# Nanobody design review: ChlI/MoxR AAA lid domain-containing protein

The target is a ChlI/MoxR AAA lid domain-containing protein, or one domain of it: MSLVSISVRSAQDAAEAYVLSRRKSPVLSTAMAIRAIRTLLPKCQSTDRELADMVASAAIHRGLSVSFDGADRGEVRVPHEL

The starting nanobody, numbered sequentially like the target: EVQLVESGGGVVQPGGSLRLSCAASGFTPPPRSMYWYRQAAGIERELIASIYRDGSIYYVDSVKGRFTISRDNSENTMYLQMNSLRAEDTGLYYCAALARASPRGGSGIYRPYWGQGTLVTVSS

Structure prediction before any mutation:
Amino acid sequence: MSLVSISVRSAQDAAEAYVLSRRKSPVLSTAMAIRAIRTLLPKCQSTDRELADMVASAAIHRGLSVSFDGADRGEVRVPHEL
Amino acid sequence: EVQLVESGGGVVQPGGSLRLSCAASGFTPPPRSMYWYRQAAGIERELIASIYRDGSIYYVDSVKGRFTISRDNSENTMYLQMNSLRAEDTGLYYCAALARASPRGGSGIYRPYWGQGTLVTVSS
């Protein structure tokens, strides 16, 4: 059976559209962008890092600053221990 | 003053090789991630390769196996080794970086920086 997968173009298109819609923001949140992309494309096979890269690329292209504030849905790693 | 300066562009025959460099100066700390973009005439810039602080690397399909991105130990210079060059690789090659807005740390906000570009011409 031939497989028809969600195209990488779709995830890239979603990332570009999201960034364009937020171009008025001084800082683009990757956590929010990834969440929006996965809501729009629930079958997306891209990892959080890959999506963050697409979002960052779109932001760089448009001169926007980026906050990497949860690219893998993980918490901030802070060494609090001795 | 921060800046990114590309070098290594030139004219090469199909099948040839070029090595591009991008020197990132004035960044403290060094950029979190660095990128190569290219722009053919009449087309928007396209991402072709990226390298992160943790050593993660990404390539678009059209350059996989032909191009190699790397970064020196100081993380202030990035390279792009381009082998098996084709006419379609002709374009202006830009270095880009995401780096801290403040050298003292502070927020997790990273700003985009761009170089001026270096021209690569693959001519038969």

All structures and binding effects described here are computed predictions, and none has been measured.

## D54G/A96K/G108R/I109V

The candidate D54G/A96K/G108R/I109V is inferior by the score to the starting design, which remains the running best. Before mutation, binder Asp54 forms a salt bridge with target Arg49, and binder Ile109 rests on target Val27. Binder Ala96 grazes target Ile60, and binder Gly108 skims target residues Val66 to Phe68. The candidate cannot be placed reliably on the target, so contacts cannot show which mutation is responsible.

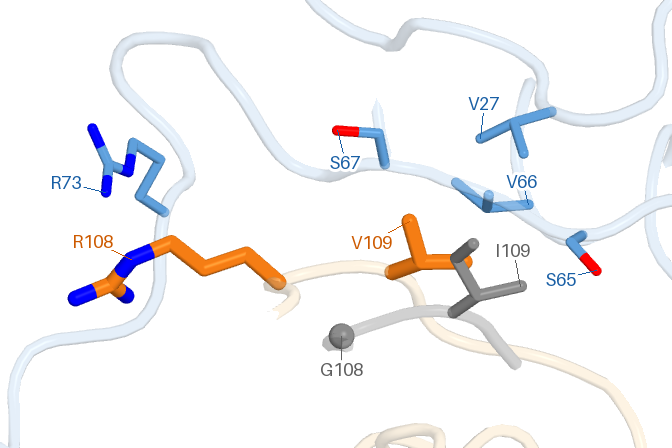
G108R and I109V with target Val27, Ser65, Val66, Ser67 and Arg73, showing old side chains in gray, new ones in orange and target residues in blue. The close-ups each come from a single predicted structure, whose polar contacts are dashed; some don't hold up in repeat predictions, and the text doesn't count them.

## A96I

A96I scores about level with the running best and is not kept. At this CDR3 position, isoleucine makes only glancing contact with target Ile60, as alanine does. Binder Tyr37 trades a hydrogen bond to target Ser57 for packing against target Ile60.

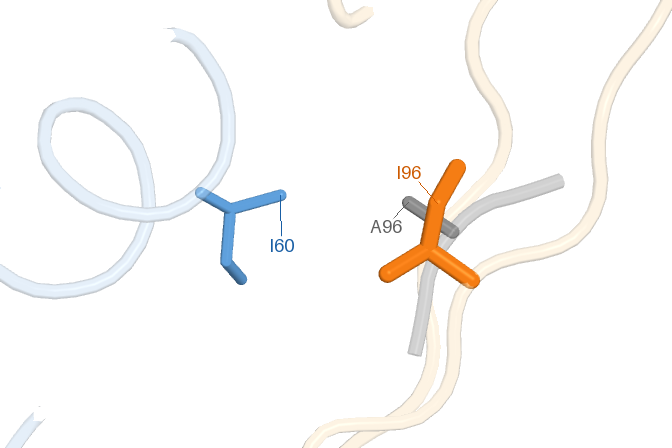
A96I beside target Ile60.

## R111S

R111S leaves the score essentially unchanged and is set aside. Binder Arg111, in CDR3, only brushes target Ser65, whereas the short, polar serine hydrogen-bonds to it. That bond brings no evident gain in predicted binding.

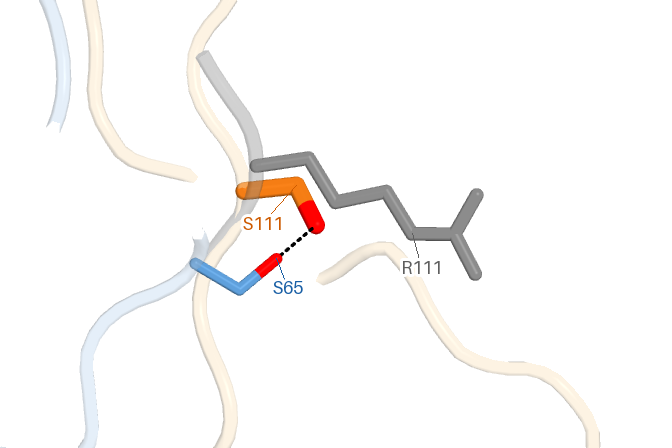
R111S beside target Ser65.

## D54F

D54F is superior by the score and becomes the running best. This CDR2 residue gives up its salt bridge with target Arg49 and packs against that side chain instead. The pose shifts, bringing binder Tyr35 onto target Ser57 and binder Leu98 onto target Ala56. Hydrogen bonds from binder Tyr37 to target Ser57 and from binder Tyr52 to target Asp53 are lost. Aromatic rings pack well against arginine, and removing a negative charge near target Asp53 may also help.

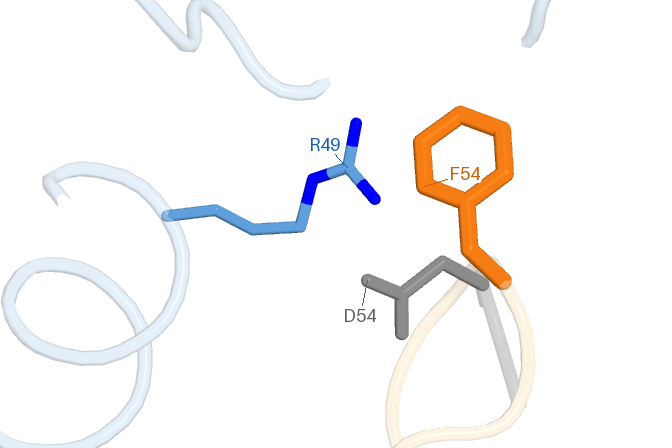
D54F beside target Arg49, with the old binder laid onto the new pose.

## R32Y/G108N

With R32Y/G108N, the candidate is superior by the score, and both mutations carry forward. In CDR1, binder Arg32 lies against target Phe68 and forms a salt bridge with target Asp72. Tyrosine keeps the packing, loses the bridge and hydrogen-bonds to target Asp53. Binder Asn108 hydrogen-bonds to the backbone of target Phe68, as glycine does through its main chain, and binder Tyr37 gains a bond to target His61. Tyrosine plausibly suits a site with both an aromatic and an acidic neighbour, though the two mutations' effects cannot be separated.

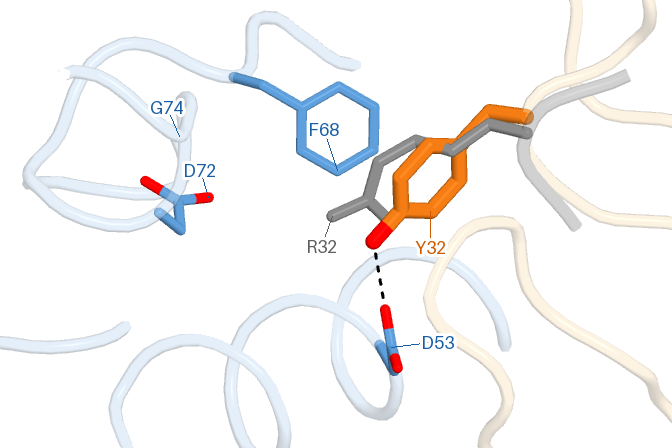
R32Y with target Asp53, Phe68, Asp72 and Gly74.

## P29R/G106N/S107G/R111N

P29R/G106N/S107G/R111N is superior by the score and takes over as the running best. Binder positions 29, 106 and 107 have no lasting target contact before or after. Binder Asn111 replaces arginine's faint touch on target Ser65 with a hydrogen bond, while binder Asn108 loses a bond to the backbone of target Phe68, though their main chains still pair. These contacts do not readily explain the gain, since a similar bond in R111S makes no difference.

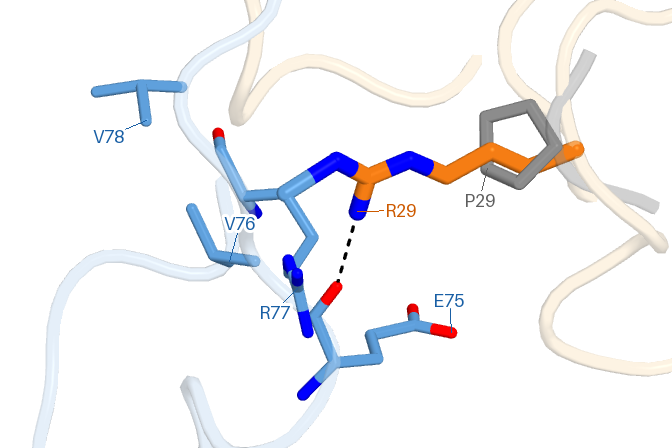
P29R with target Glu75 to Val78, the old binder laid onto the new pose.

## R29P/I57T/G107S/N108G

The combination R29P/I57T/G107S/N108G is inferior by the score and is dropped. Binder positions 29 and 57 make no stable target contact in either form, and binder Ser107 only skims target Val76, Arg77 and Val78. Binder Gly108 preserves the main-chain hydrogen bond with target Phe68. The contacts leave the decline unexplained, although moving a glycine could alter the shapes CDR3 prefers.

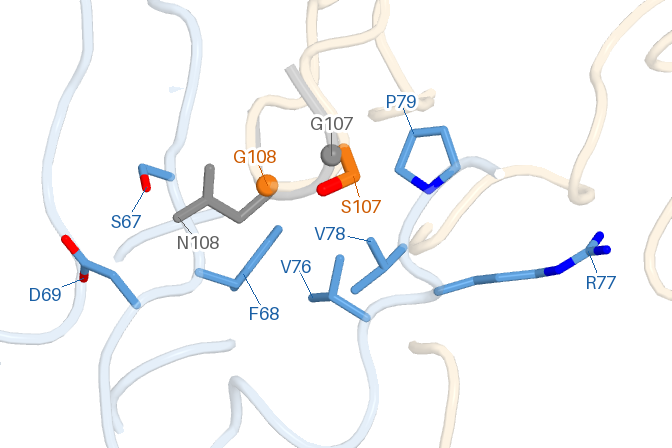
N108G and G107S with target Ser67 to Asp69 and Val76 to Pro79.

## A99G/R100A/G105R

A99G/R100A/G105R proves superior by the score, and all three mutations join the running best. None of the new CDR3 residues holds a contact with the target. The light touch of binder Arg100 on target Pro79 disappears, as does the packing of binder Pro112 on target Ile60. No new contact accounts for the gain, which may be an indirect effect of loop conformation.

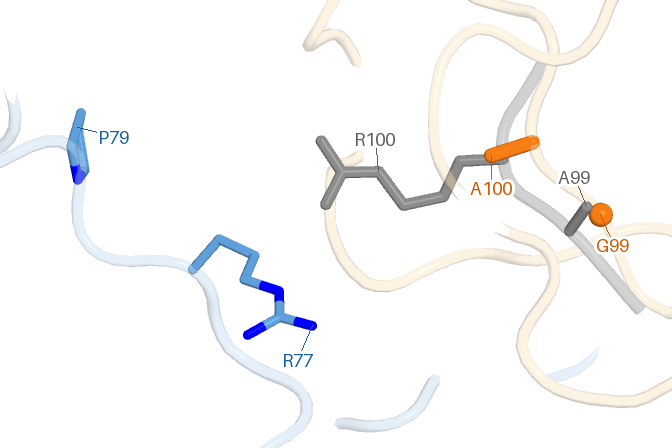
R100A and A99G with target Arg77 and Pro79.

## Y32M/L98W

Y32M/L98W is far inferior by the score, so the running best stands. Binder Met32 still meets target Phe68 but lacks tyrosine's hydrogen bond to target Asp53 and its packing on target Asp53 and Ala56. Binder Leu98 sits on target Ala56, Ile60 and Val66. Tryptophan extends that footprint to target Ala59, Leu64, Ser65 and Phe68, and bonds to the backbone of target Ala56.

The pose shifts, and hydrogen bonds from binder Tyr37 to target His61 and from binder Ser56 to target Asp53 are lost. The bulky ring may displace the binder despite its added contacts, but losing the tyrosine could also explain the result.

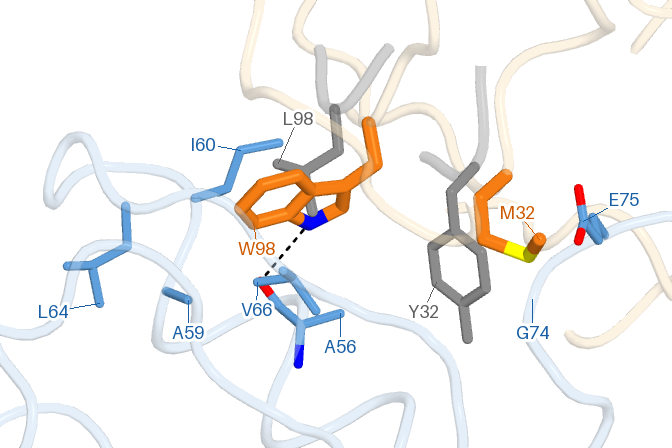
L98W and Y32M with target residues including Ala56, Ala59, Ile60, Leu64 and Val66.

## R53W/F54N/N111L

R53W/F54N/N111L is inferior by the score by a wide margin and is discarded. In the running best, binder Arg53 forms a salt bridge with target Glu75, binder Phe54 lies against target Arg49 and Glu75, and binder Asn111 bonds to target Ser65. The mutations remove the charge, ring and amide at those positions. No dependable pose emerges, so the loss cannot be assigned to any one of them.

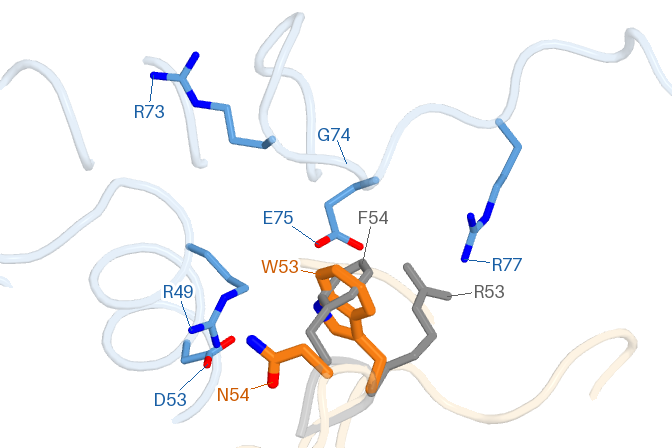
F54N and R53W laid onto the earlier design's pose, with target residues including Arg49, Asp53 and Glu75.

## F54D/N108T/N111R

The candidate F54D/N108T/N111R is inferior by the score and is not adopted. Binder Asp54 packs on target Arg49 and restores the salt bridge, but loses contact with target Glu75 and places its negative charge near target Asp53. Binder Ser56 also loses its bond to that aspartate. Binder Thr108 retains the contacts with target Phe68 and exchanges packing on target Val76 for a hydrogen bond to target Ser67, while binder Arg111 gives up the bond to target Ser65. Charge repulsion is a plausible contributor, though it is not isolated here.

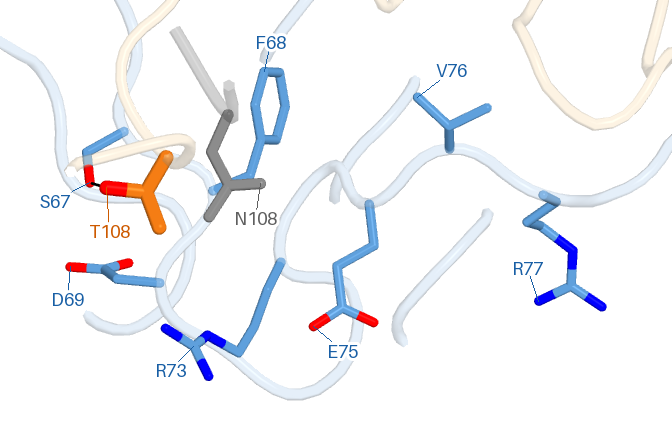
N108T with target residues including Ser67, Phe68, Asp69 and Val76.

## Y32F/F54Q

Y32F/F54Q comes out inferior by the score, and neither mutation is kept. Without the hydroxyl, binder Phe32 loses the hydrogen bond to target Asp53 and packs only on target Phe68. Binder Gln54 hydrogen-bonds to target Arg49 in place of the ring's packing on target Arg49 and Glu75. Binder Ser56 also stops bonding to target Asp53, so leaving that carboxylate short of partners may be part of the cost.

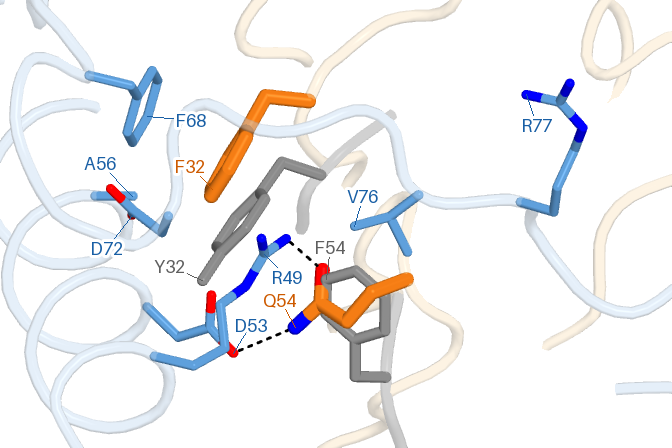
Y32F and F54Q with target residues including Arg49, Asp53, Ala56 and Phe68.

## Y32K

Y32K alone is far inferior by the score, and tyrosine stays. Binder Lys32 still lies against target Phe68 but loses the contacts with target Asp53 and Ala56, forming no salt bridge in return. The pose shifts, binder Phe54 leaves target Arg49, and binder Tyr37 loses its bond to target His61. This single mutation suggests that tyrosine helps hold the binder in position by spanning the target's helix and loop.

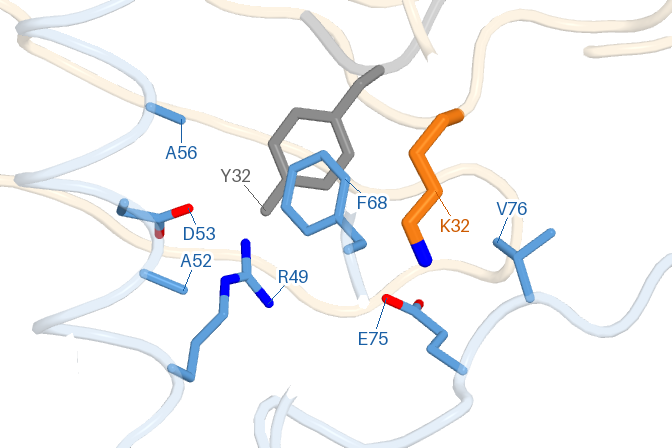
Y32K with target residues including Arg49, Asp53, Ala56 and Phe68.

## R29S/F54D/R105A/N111R

With R29S/F54D/R105A/N111R, the candidate is far inferior by the score and is dropped. Binder Asp54 trades the ring's packing for a salt bridge with target Arg49. Hydrogen bonds from binder position 111 to target Ser65 and from binder Ser56 to target Asp53 disappear. Binder positions 29 and 105 have no persistent target contact either way. The result fits a preference for phenylalanine at 54, but the contacts do not explain why the drop exceeds that of F54D/N108T/N111R.

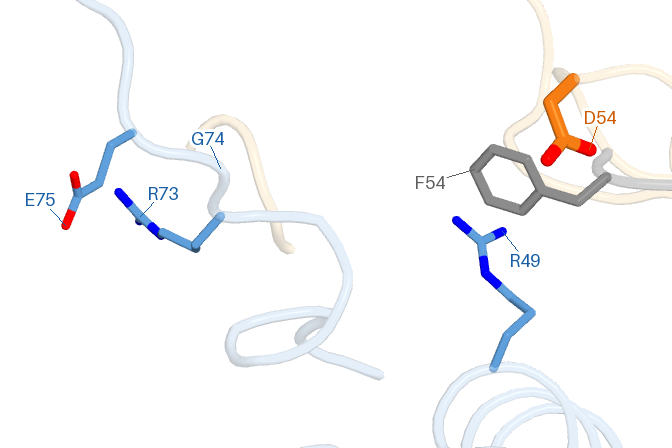
F54D with target Arg49, Arg73, Gly74 and Glu75.

## N111R

N111R by itself is comparable by the score, and the running best keeps asparagine. The hydrogen bond to target Ser65 fades to a light touch, and some nearby packing rearranges. Like R111S, this suggests that the bond matters little, so N111R alone is unlikely to explain the losses in candidates that include it.

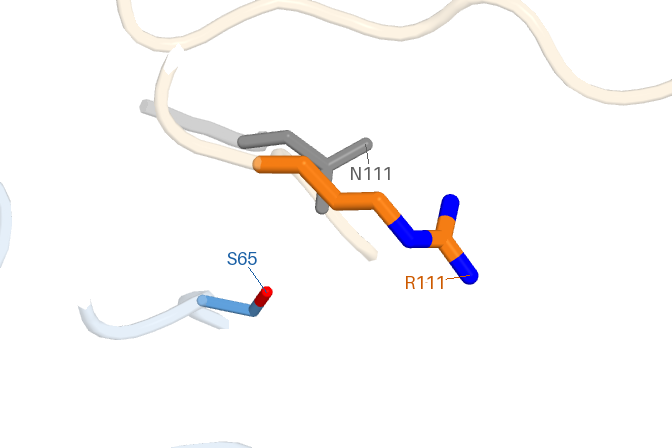
N111R beside target Ser65.

## R29S/Y32R/N108G/N111R

R29S/Y32R/N108G/N111R is inferior by the score and is not carried forward. Binder Arg32 forms salt bridges with target Asp53 and Asp72 and stays against target Phe68, but lacks tyrosine's packing on target Asp53 and Ala56. Binder Gly108 keeps its main-chain bond while losing the packing on target Phe68 and Val76. Binder Arg111 only brushes target Ser65, and position 29 still has no lasting contact. The new salt bridges apparently do not offset the combined losses.

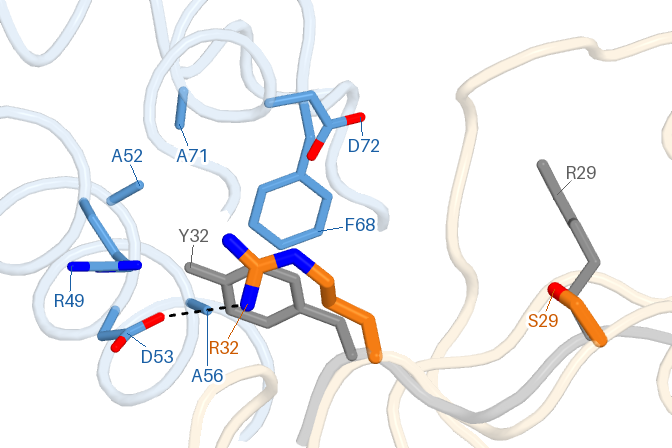
Y32R and R29S with target residues including Asp53, Ala56, Phe68 and Asp72.

## The overall best and what the predictions favor

The overall best carries P29R/R32Y/D54F/A99G/R100A/G105R/G106N/S107G/G108N/R111N. It is far superior by the score to the starting design, and its interface is predicted with confidence.

Its sequence: EVQLVESGGGVVQPGGSLRLSCAASGFTRPPYSMYWYRQAAGIERELIASIYRFGSIYYVDSVKGRFTISRDNSENTMYLQMNSLRAEDTGLYYCAALGAASPRRNGNIYNPYWGQGTLVTVSS

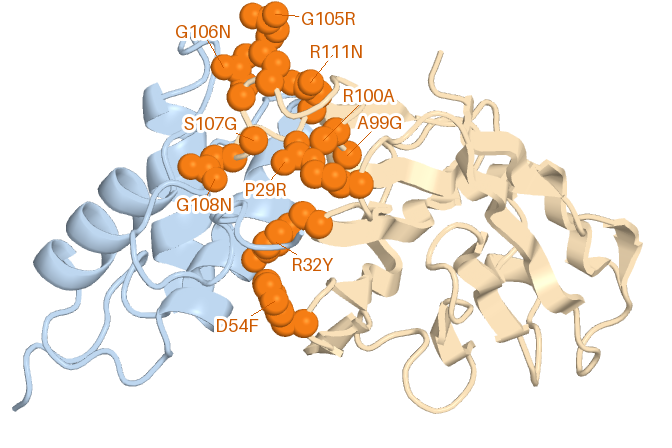
The whole final complex, with the target in pale blue, the binder in pale orange and side chains that differ from the start as orange spheres.

The predictions most clearly favor tyrosine at binder position 32 and phenylalanine at 54, each supported by a single-mutation comparison. The tyrosine packs on target Ala56 and Phe68 while hydrogen-bonding to target Asp53, which binder Tyr52 and Ser56 also engage. The phenylalanine covers target Arg49 and Glu75, beside the salt bridge from binder Arg53 to that glutamate.

In the modelled core, binder Tyr35, Ala96 and Leu98 provide hydrophobic packing around target Ile60, and binder Tyr37 bonds to target His61. Binder Asn108 and Tyr110 pair their main chains with target Phe68 and Val66, respectively, with binder Ile109 and Pro112 packing alongside. Most of these positions are not varied alone, so the case for keeping them is mainly structural. Binder position 96 tolerates isoleucine, and 111 accepts arginine, serine or asparagine.

The predictions disfavor lysine at 32 and aspartate at 54. Other replacements at those positions, and tryptophan at 53 or 98, appear only in inferior combinations and merit caution. Overall, they favor aromatic packing and neutral hydrogen-bond donors around target Asp53 over salt bridges gained at the expense of either ring.